Scientist: The target is an ester cyclase from Bacteroidota: MNNQEIVGKWFNAVWGEEYNPAVIAELASEDMVMKYPLHGERRGYQEIKEMLDELRTAFPDLKFQCTGLIEDKNIVAGKWEGGGTHTGPEFSDLPKIPGLPALVLPENSGRRAEWTGMSYFKIENGKIVSEIGEEDALGAALQFGLLTVK

The starting binder is: GIELEFNLEYAKKSLEKLADSAVSIAEVEDEDKEKLKELIIEYFVKKGLAGYLFLYDKVMEVYDEELEEEDPEAYQELLKEAVKEFIKEVKKDA

Computed backbone of the complex, before any changes:
Amino acid sequence: MNNQEIVGKWFNAVWGEEYNPAVIAELASEDMVMKYPLHGERRGYQEIKEMLDELRTAFPDLKFQCTGLIEDKNIVAGKWEGGGTHTGPEFSDLPKIPGLPALVLPENSGRRAEWTGMSYFKIENGKIVSEIGEEDALGAALQFGLLTVK
Amino acid sequence: GIELEFNLEYAKKSLEKLADSAVSIAEVEDEDKEKLKELIIEYFVKKGLAGYLFLYDKVMEVYDEELEEEDPEAYQELLKEAVKEFIKEVKKDA
């Protein structure tokens, strides 16, 4: 697989409609870094899988679609959109102040959010070594009901 | 301008946890804890995101991941003082 095919397969399995965490060991390096503004940083197979499992449990209908990929050398960048409905347990994988508890979505809030972002993938030796994303975290927070405009 | 507020229906638990943590970190006397928790929650409701970011800024002024690992007691004293500065602002605003 070329780098865009690796990222495409990864994105669909991790963020797409049919979650398949088996791709983590297949496509990610052992010390892969994943970072998103809403969720912070995760490193390695265990932490990445735990984060993804928590998301899929809280948002069982979670689905994002990557709508285009561009490549330069070992970098693949993609634009994406999607979202989910919070029908699962209390969700606390959200931004926090160090040493203080995270903000939370209360159990089964029923709130749905749709938002967009872009992710920057780095590939080395046919493995994803990093996934660094930027996203419309404000839009998500407003739709999930954490914040309102006064 | 545009102001961002916490939606208390959905954020109440978050704000209660923050208030509990703040009074604990600052080592507030037991007799004062409940009143200060109420003031902190009122501060967040009144100030919204700006109040949350004020606390964030105070903590980040002292945050040092390397110090936290090497000398956690020294770091905890810095964190305590940062949260005490936040509490001073809450009381001033009350």

Colleague: All structures and outcomes here are model predictions, untested by experiment.

Scientist: The first candidate has serine in place of the binder's Glu3, which salt-bridges to target Lys150, and glutamate in place of Tyr56, which rests against target Ile97. Do these mutations reduce predicted affinity?

Colleague: No, they raise it, and this becomes the parent sequence. Ser3 loses the salt bridge and packing but keeps a backbone hydrogen bond to Lys150, while Glu56 still touches Ile97. This pair alone can't tell us which mutation helps.

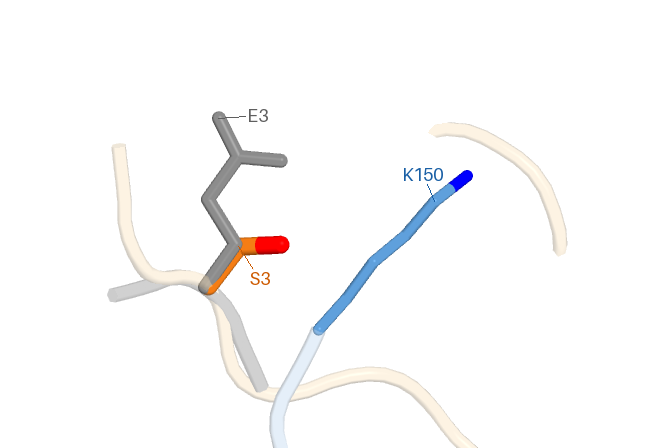
Serine in place of Glu3 near target Lys150, with the old side chain gray, the new one orange and target residues blue. These views use one predicted model apiece and draw its polar contacts as dashes; the text counts only contacts that most of the models share.

Scientist: Tell me whether tyrosine back in place of Glu56, beside target Ile97, leaves predicted binding better or worse than the parent's.

Colleague: Worse, so Glu56 stays. Tyrosine also contacts Ile97, and binder Asn7 even gains a hydrogen bond to target Gly145. The contacts don't explain the preference for glutamate.

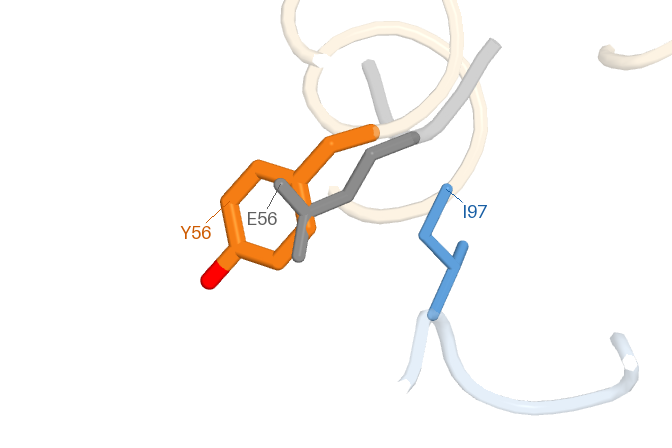
Tyrosine in place of Glu56, with target Ile97.

Scientist: In the binder's first helix, Ser14 touches target Leu103 and hydrogen-bonds to the Val104 backbone. In its third, Leu55 meets target Ile97 and Leu100. Does binding get worse or better with leucine in place of Ser14 and phenylalanine in place of Leu55?

Colleague: Much worse, most likely, with no reliable binding arrangement predicted. Leucine can't make serine's side-chain hydrogen bond, and both replacements are bulkier, so either could be responsible.

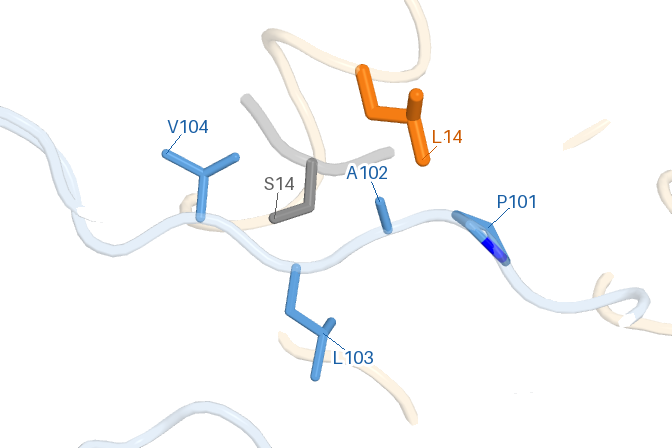
Leucine in place of Ser14, with target Pro101, Ala102, Leu103 and Val104.

Scientist: The binder's Tyr63 sits in a loop against target Pro98. Does phenylalanine in its place reduce predicted affinity?

Colleague: Yes, sharply, and the binder's placement becomes uncertain. Only a hydroxyl is removed, which suggests that it matters, though the contact with Pro98 doesn't show why.

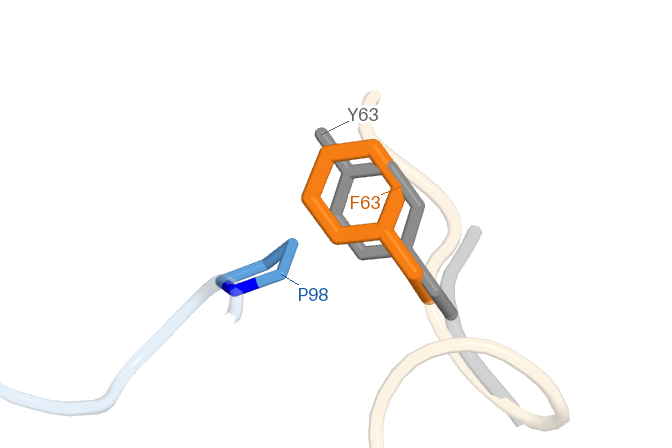
Phenylalanine in place of Tyr63, overlaid on the parent's pose, with target Pro98.

Scientist: Take histidine in place of Ser3, whose backbone pairs with target Lys150, plus methionine in place of Tyr63, next to target Pro98. Is predicted binding better or worse?

Colleague: Far worse, without a dependable model of the complex. Losing Tyr63 may be enough, given the phenylalanine result, so His3 can't be judged separately.

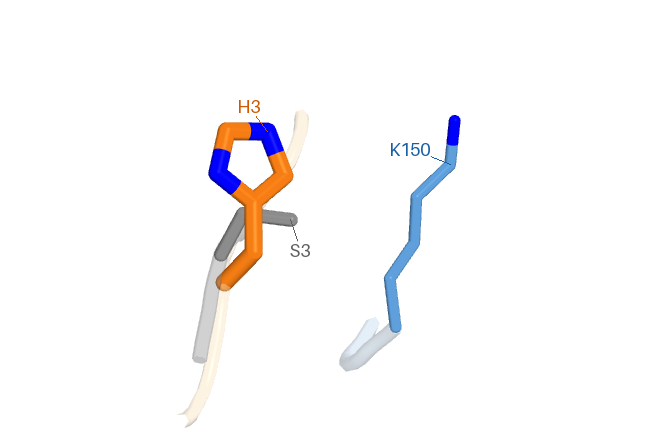
Histidine in place of Ser3, with target Lys150.

Scientist: Does binding get worse or better with threonine in place of the binder's Leu55, which nestles against target Ile97 and Leu100?

Colleague: Much worse, most likely, and no clear docking position emerges. Threonine is shorter and more polar, probably a poor match for those two greasy side chains.

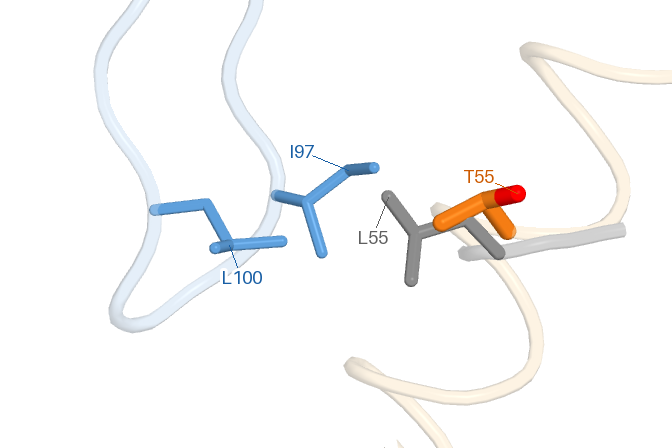
Threonine in place of Leu55, overlaid on the parent's pose, with target Ile97 and Leu100.

Scientist: The binder's Tyr52 lies against target Ile97 and Leu103, and its Met60 against Pro98. Does glutamine in place of Tyr52, with phenylalanine in place of Met60, reduce predicted affinity?

Colleague: Yes, greatly, and the model can't place the binder reliably. Glutamine gives up a ring that covers nonpolar surface, while phenylalanine is stiffer than methionine. Either might upset the fit.

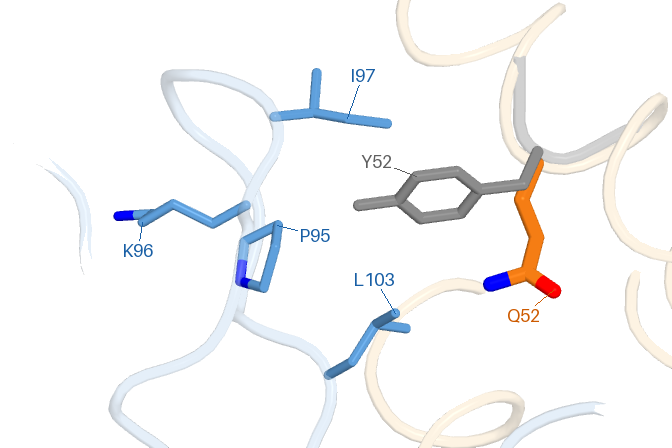
Glutamine in place of Tyr52, overlaid on the parent's pose, with target Pro95, Lys96, Ile97 and Leu103.

Scientist: On the binder's strand, Leu4 contacts target Leu138 and Val149. Tell me whether isoleucine in its place leaves binding better or worse.

Colleague: Neither; predicted binding looks about equal, so the parent stands. Ile4 keeps Leu138 and trades Val149 for Leu147, apparently one hydrophobic contact replacing another.

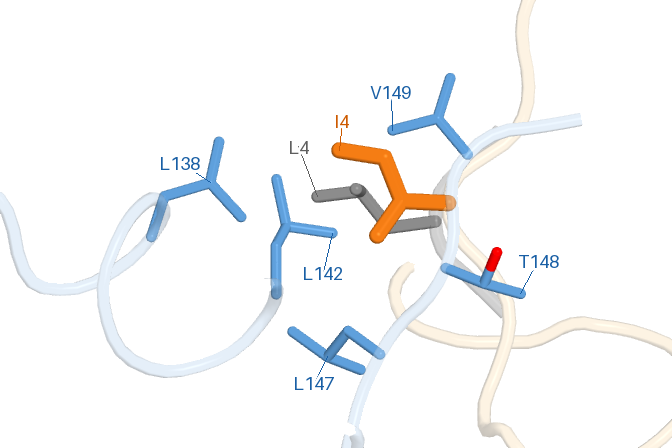
Isoleucine in place of Leu4, with target Leu138, Leu147 and Val149.

Scientist: What about valine in place of the binder's Leu55, beside target Ile97 and Leu100: worse or better?

Colleague: Far worse in the prediction, with no trustworthy arrangement. Valine is nonpolar, so polarity alone can't account for the threonine result. Both are shorter than leucine and branch near the backbone, which may cost reach and helix stability.

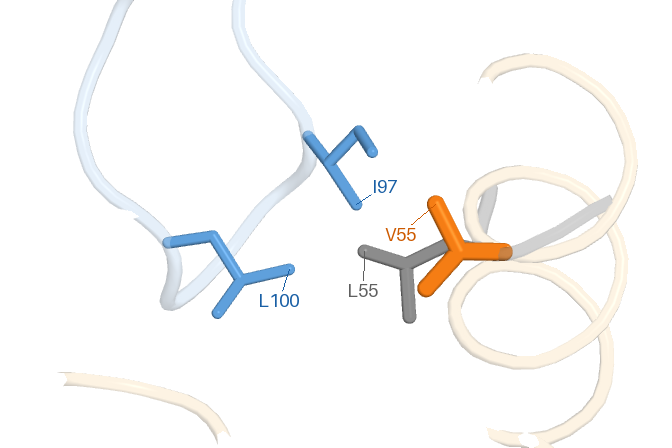
Valine in place of Leu55, overlaid on the parent's pose, with target Ile97 and Leu100.

Scientist: Ala11, in the binder's first helix, only grazes target Leu146. Does phenylalanine in its place reduce predicted affinity?

Colleague: Yes, by a lot. The ring reaches target Leu103, Val104 and Leu146, and the binder's strand gains some contacts. But binder Lys13 loses its salt bridge to Glu90 and its contact with Val104. The added bulk may shift the helix.

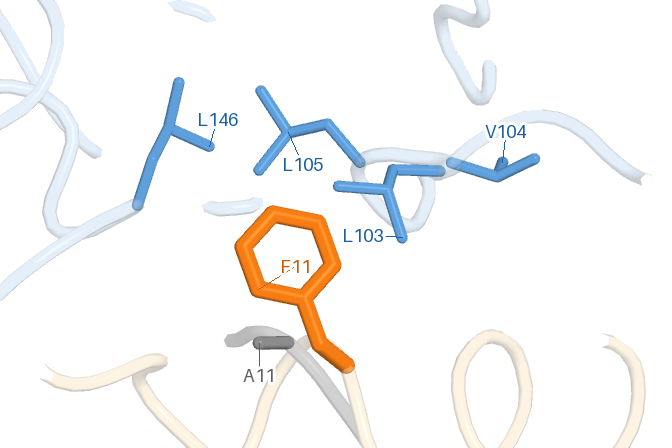
Phenylalanine in place of Ala11, with target Leu103, Val104 and Leu146.

Scientist: Tell me whether glutamine in place of the binder's Leu4, next to target Leu138 and Val149, leaves predicted binding better or worse.

Colleague: Much worse. Gln4 merely brushes those residues, Leu147 and Thr148, and gains at binder Phe6 and Asn7 don't compensate. Since isoleucine is tolerated, this patch seems to need a nonpolar partner.

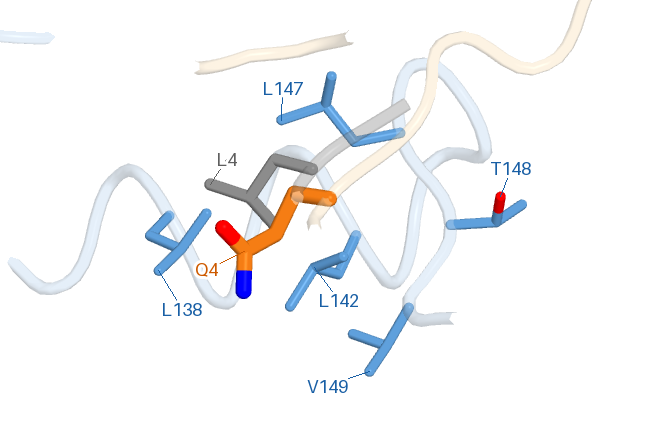
Glutamine in place of Leu4, with target Leu138, Leu147, Thr148 and Val149.

Scientist: The binder's Tyr10 touches target Ser109, Arg111 and Gly145, and its Val59 touches Ile97. Does binding get worse or better with tryptophan in place of both?

Colleague: Far worse, most likely, and the docking becomes unreliable. Two large rings could crowd the interface, but neither can be singled out.

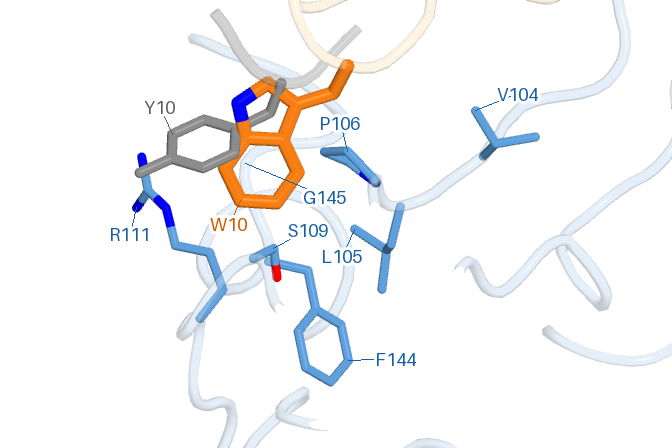
Tryptophan in place of Tyr10, with target Pro106, Ser109, Arg111 and Gly145.

Scientist: Does phenylalanine in place of Tyr10, against target Ser109, Arg111 and Gly145, reduce predicted affinity?

Colleague: No, it leaves it about as is, and the parent is kept. Phe10 makes the same contacts, and binder Asn7 adds a hydrogen bond to Gly145. This hydroxyl appears dispensable.

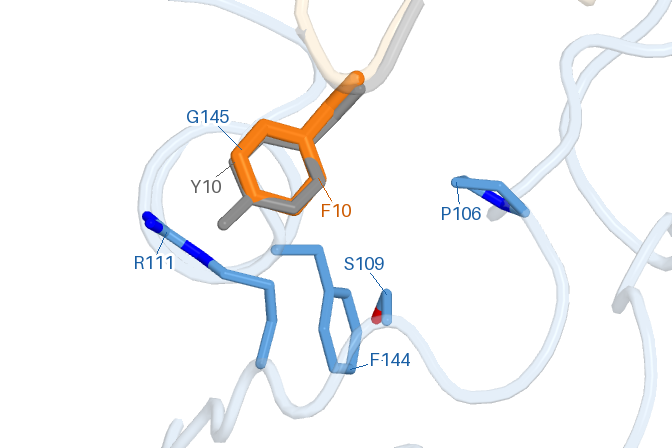
Phenylalanine in place of Tyr10, with target Ser109, Arg111 and Gly145.

Scientist: Phe6, on the binder's strand, leans on target Leu147. Does methionine in its place leave predicted binding better or worse?

Colleague: Much worse. Met6 contacts target Leu103 instead of Leu147. A flexible chain probably can't fill the space as the flat ring does.

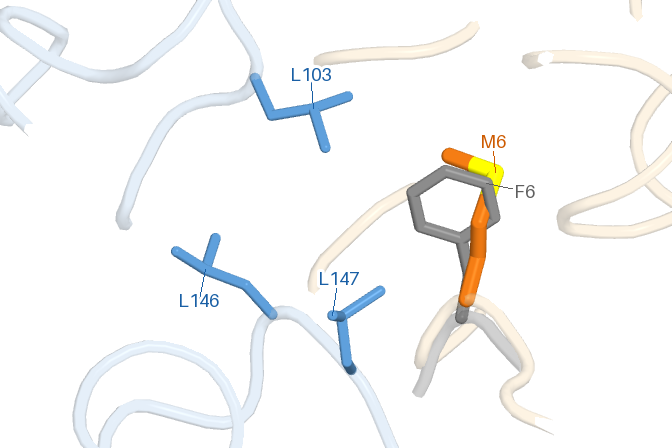
Methionine in place of Phe6, with target Leu103, Leu146 and Leu147.

Scientist: The binder's Asn7 makes a backbone hydrogen bond with target Leu146, and Leu55 contacts target Ile97 and Leu100. Does binding get worse or better with histidine in place of Asn7 and aspartate in place of Leu55?

Colleague: Far worse, most likely, with no convincing complex. Aspartate puts a charge against nonpolar residues, at a position sensitive to milder changes. That could suffice, leaving the effect of His7 unknown.

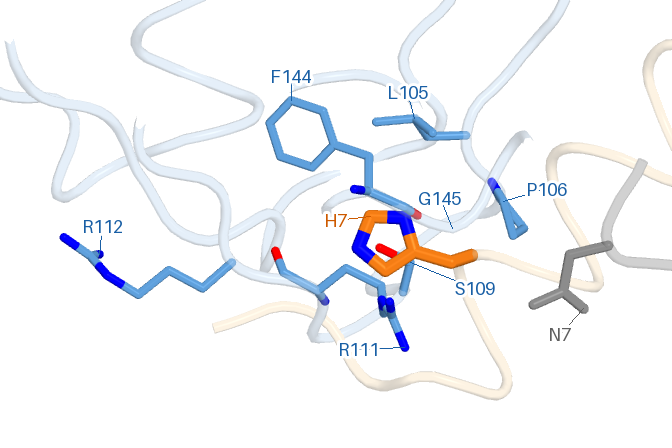
Histidine in place of Asn7, overlaid on the parent's pose, with target Arg111, Phe144 and Gly145.

Scientist: Does methionine in place of the binder's Tyr10, beside target Ser109, Arg111 and Gly145, reduce predicted affinity?

Colleague: No, it raises it, giving a new parent sequence. Met10 keeps Arg111 and Gly145 and exchanges Ser109 for Pro106, so its flexible, nonpolar chain may fit better than a ring. Binder Asn7 bonds to Gly145 too, but that also happens in candidates that don't improve.

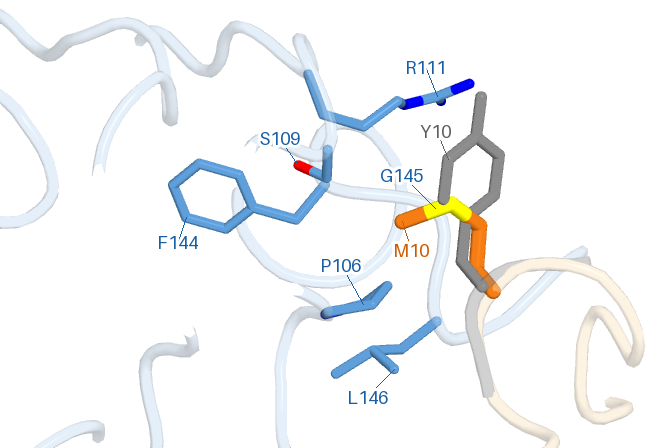
Methionine in place of Tyr10, with target Pro106, Ser109, Arg111 and Gly145.

Scientist: Glu69, in the binder's fourth helix, has no steady contact with the target. Tell me whether lysine in its place leaves binding better or worse.

Colleague: Neither; predicted binding looks about equal, and Glu69 stays. Lysine makes no lasting contact either, which probably explains why reversing the charge matters little.

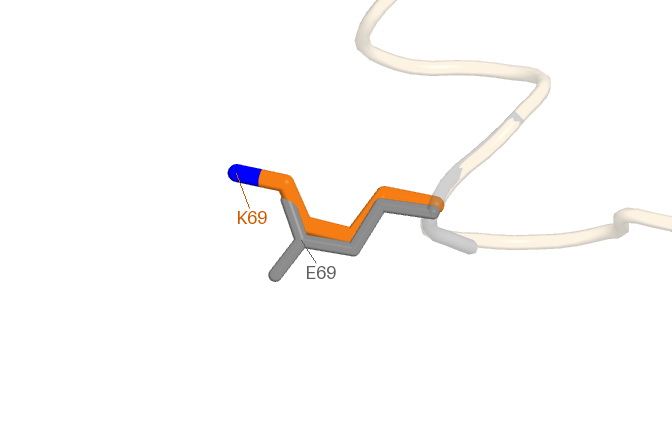
Lysine in place of Glu69, with no target residue close enough to draw.

Scientist: Which design is best overall?

Colleague: The one carrying Ser3, Met10 and Glu56, which has a confidently modelled interface and is predicted to bind far better than the start: GISLEFNLEMAKKSLEKLADSAVSIAEVEDEDKEKLKELIIEYFVKKGLAGYLFLEDKVMEVYDEELEEEDPEAYQELLKEAVKEFIKEVKKDA

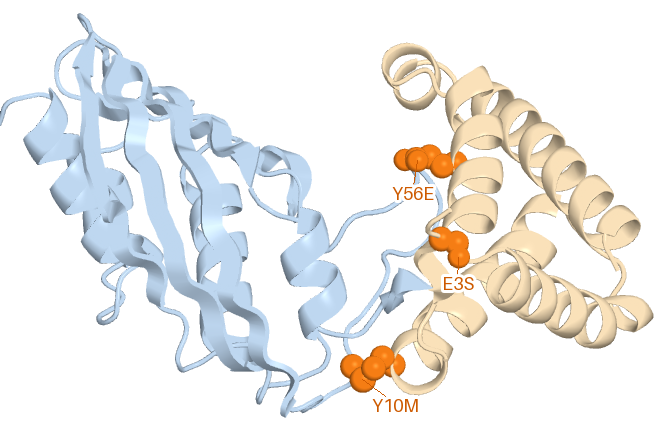
The final complex, with the target pale blue, the binder pale orange and side chains that differ from the start as orange spheres.

Scientist: What does this target want from a binder?

Colleague: The predictions favor a strand and following loop whose backbone pairs with target Leu146, Thr148 and Lys150. Along it, they prefer leucine or isoleucine at binder position 4 and phenylalanine at 6. Position 3 can do without its salt bridge.

In the first helix, they favor methionine over tyrosine or phenylalanine at 10, and small alanine at 11. The modelled interface also uses salt bridges from Lys13 and Lys17 to target Glu90 and a hydrogen bond from Ser14 to Val104, though none is probed alone.

The target's loop around Ile97, Pro98 and Leu100 is met by binder Tyr52, Leu55, Glu56, Val59, Met60 and Tyr63. Here the evidence is clearest for leucine at 55, tyrosine at 63 and glutamate over tyrosine at 56. The predictions argue against shortening Leu55, removing Tyr63's hydroxyl, making position 4 polar, or adding bulk at 11 just to gain contacts.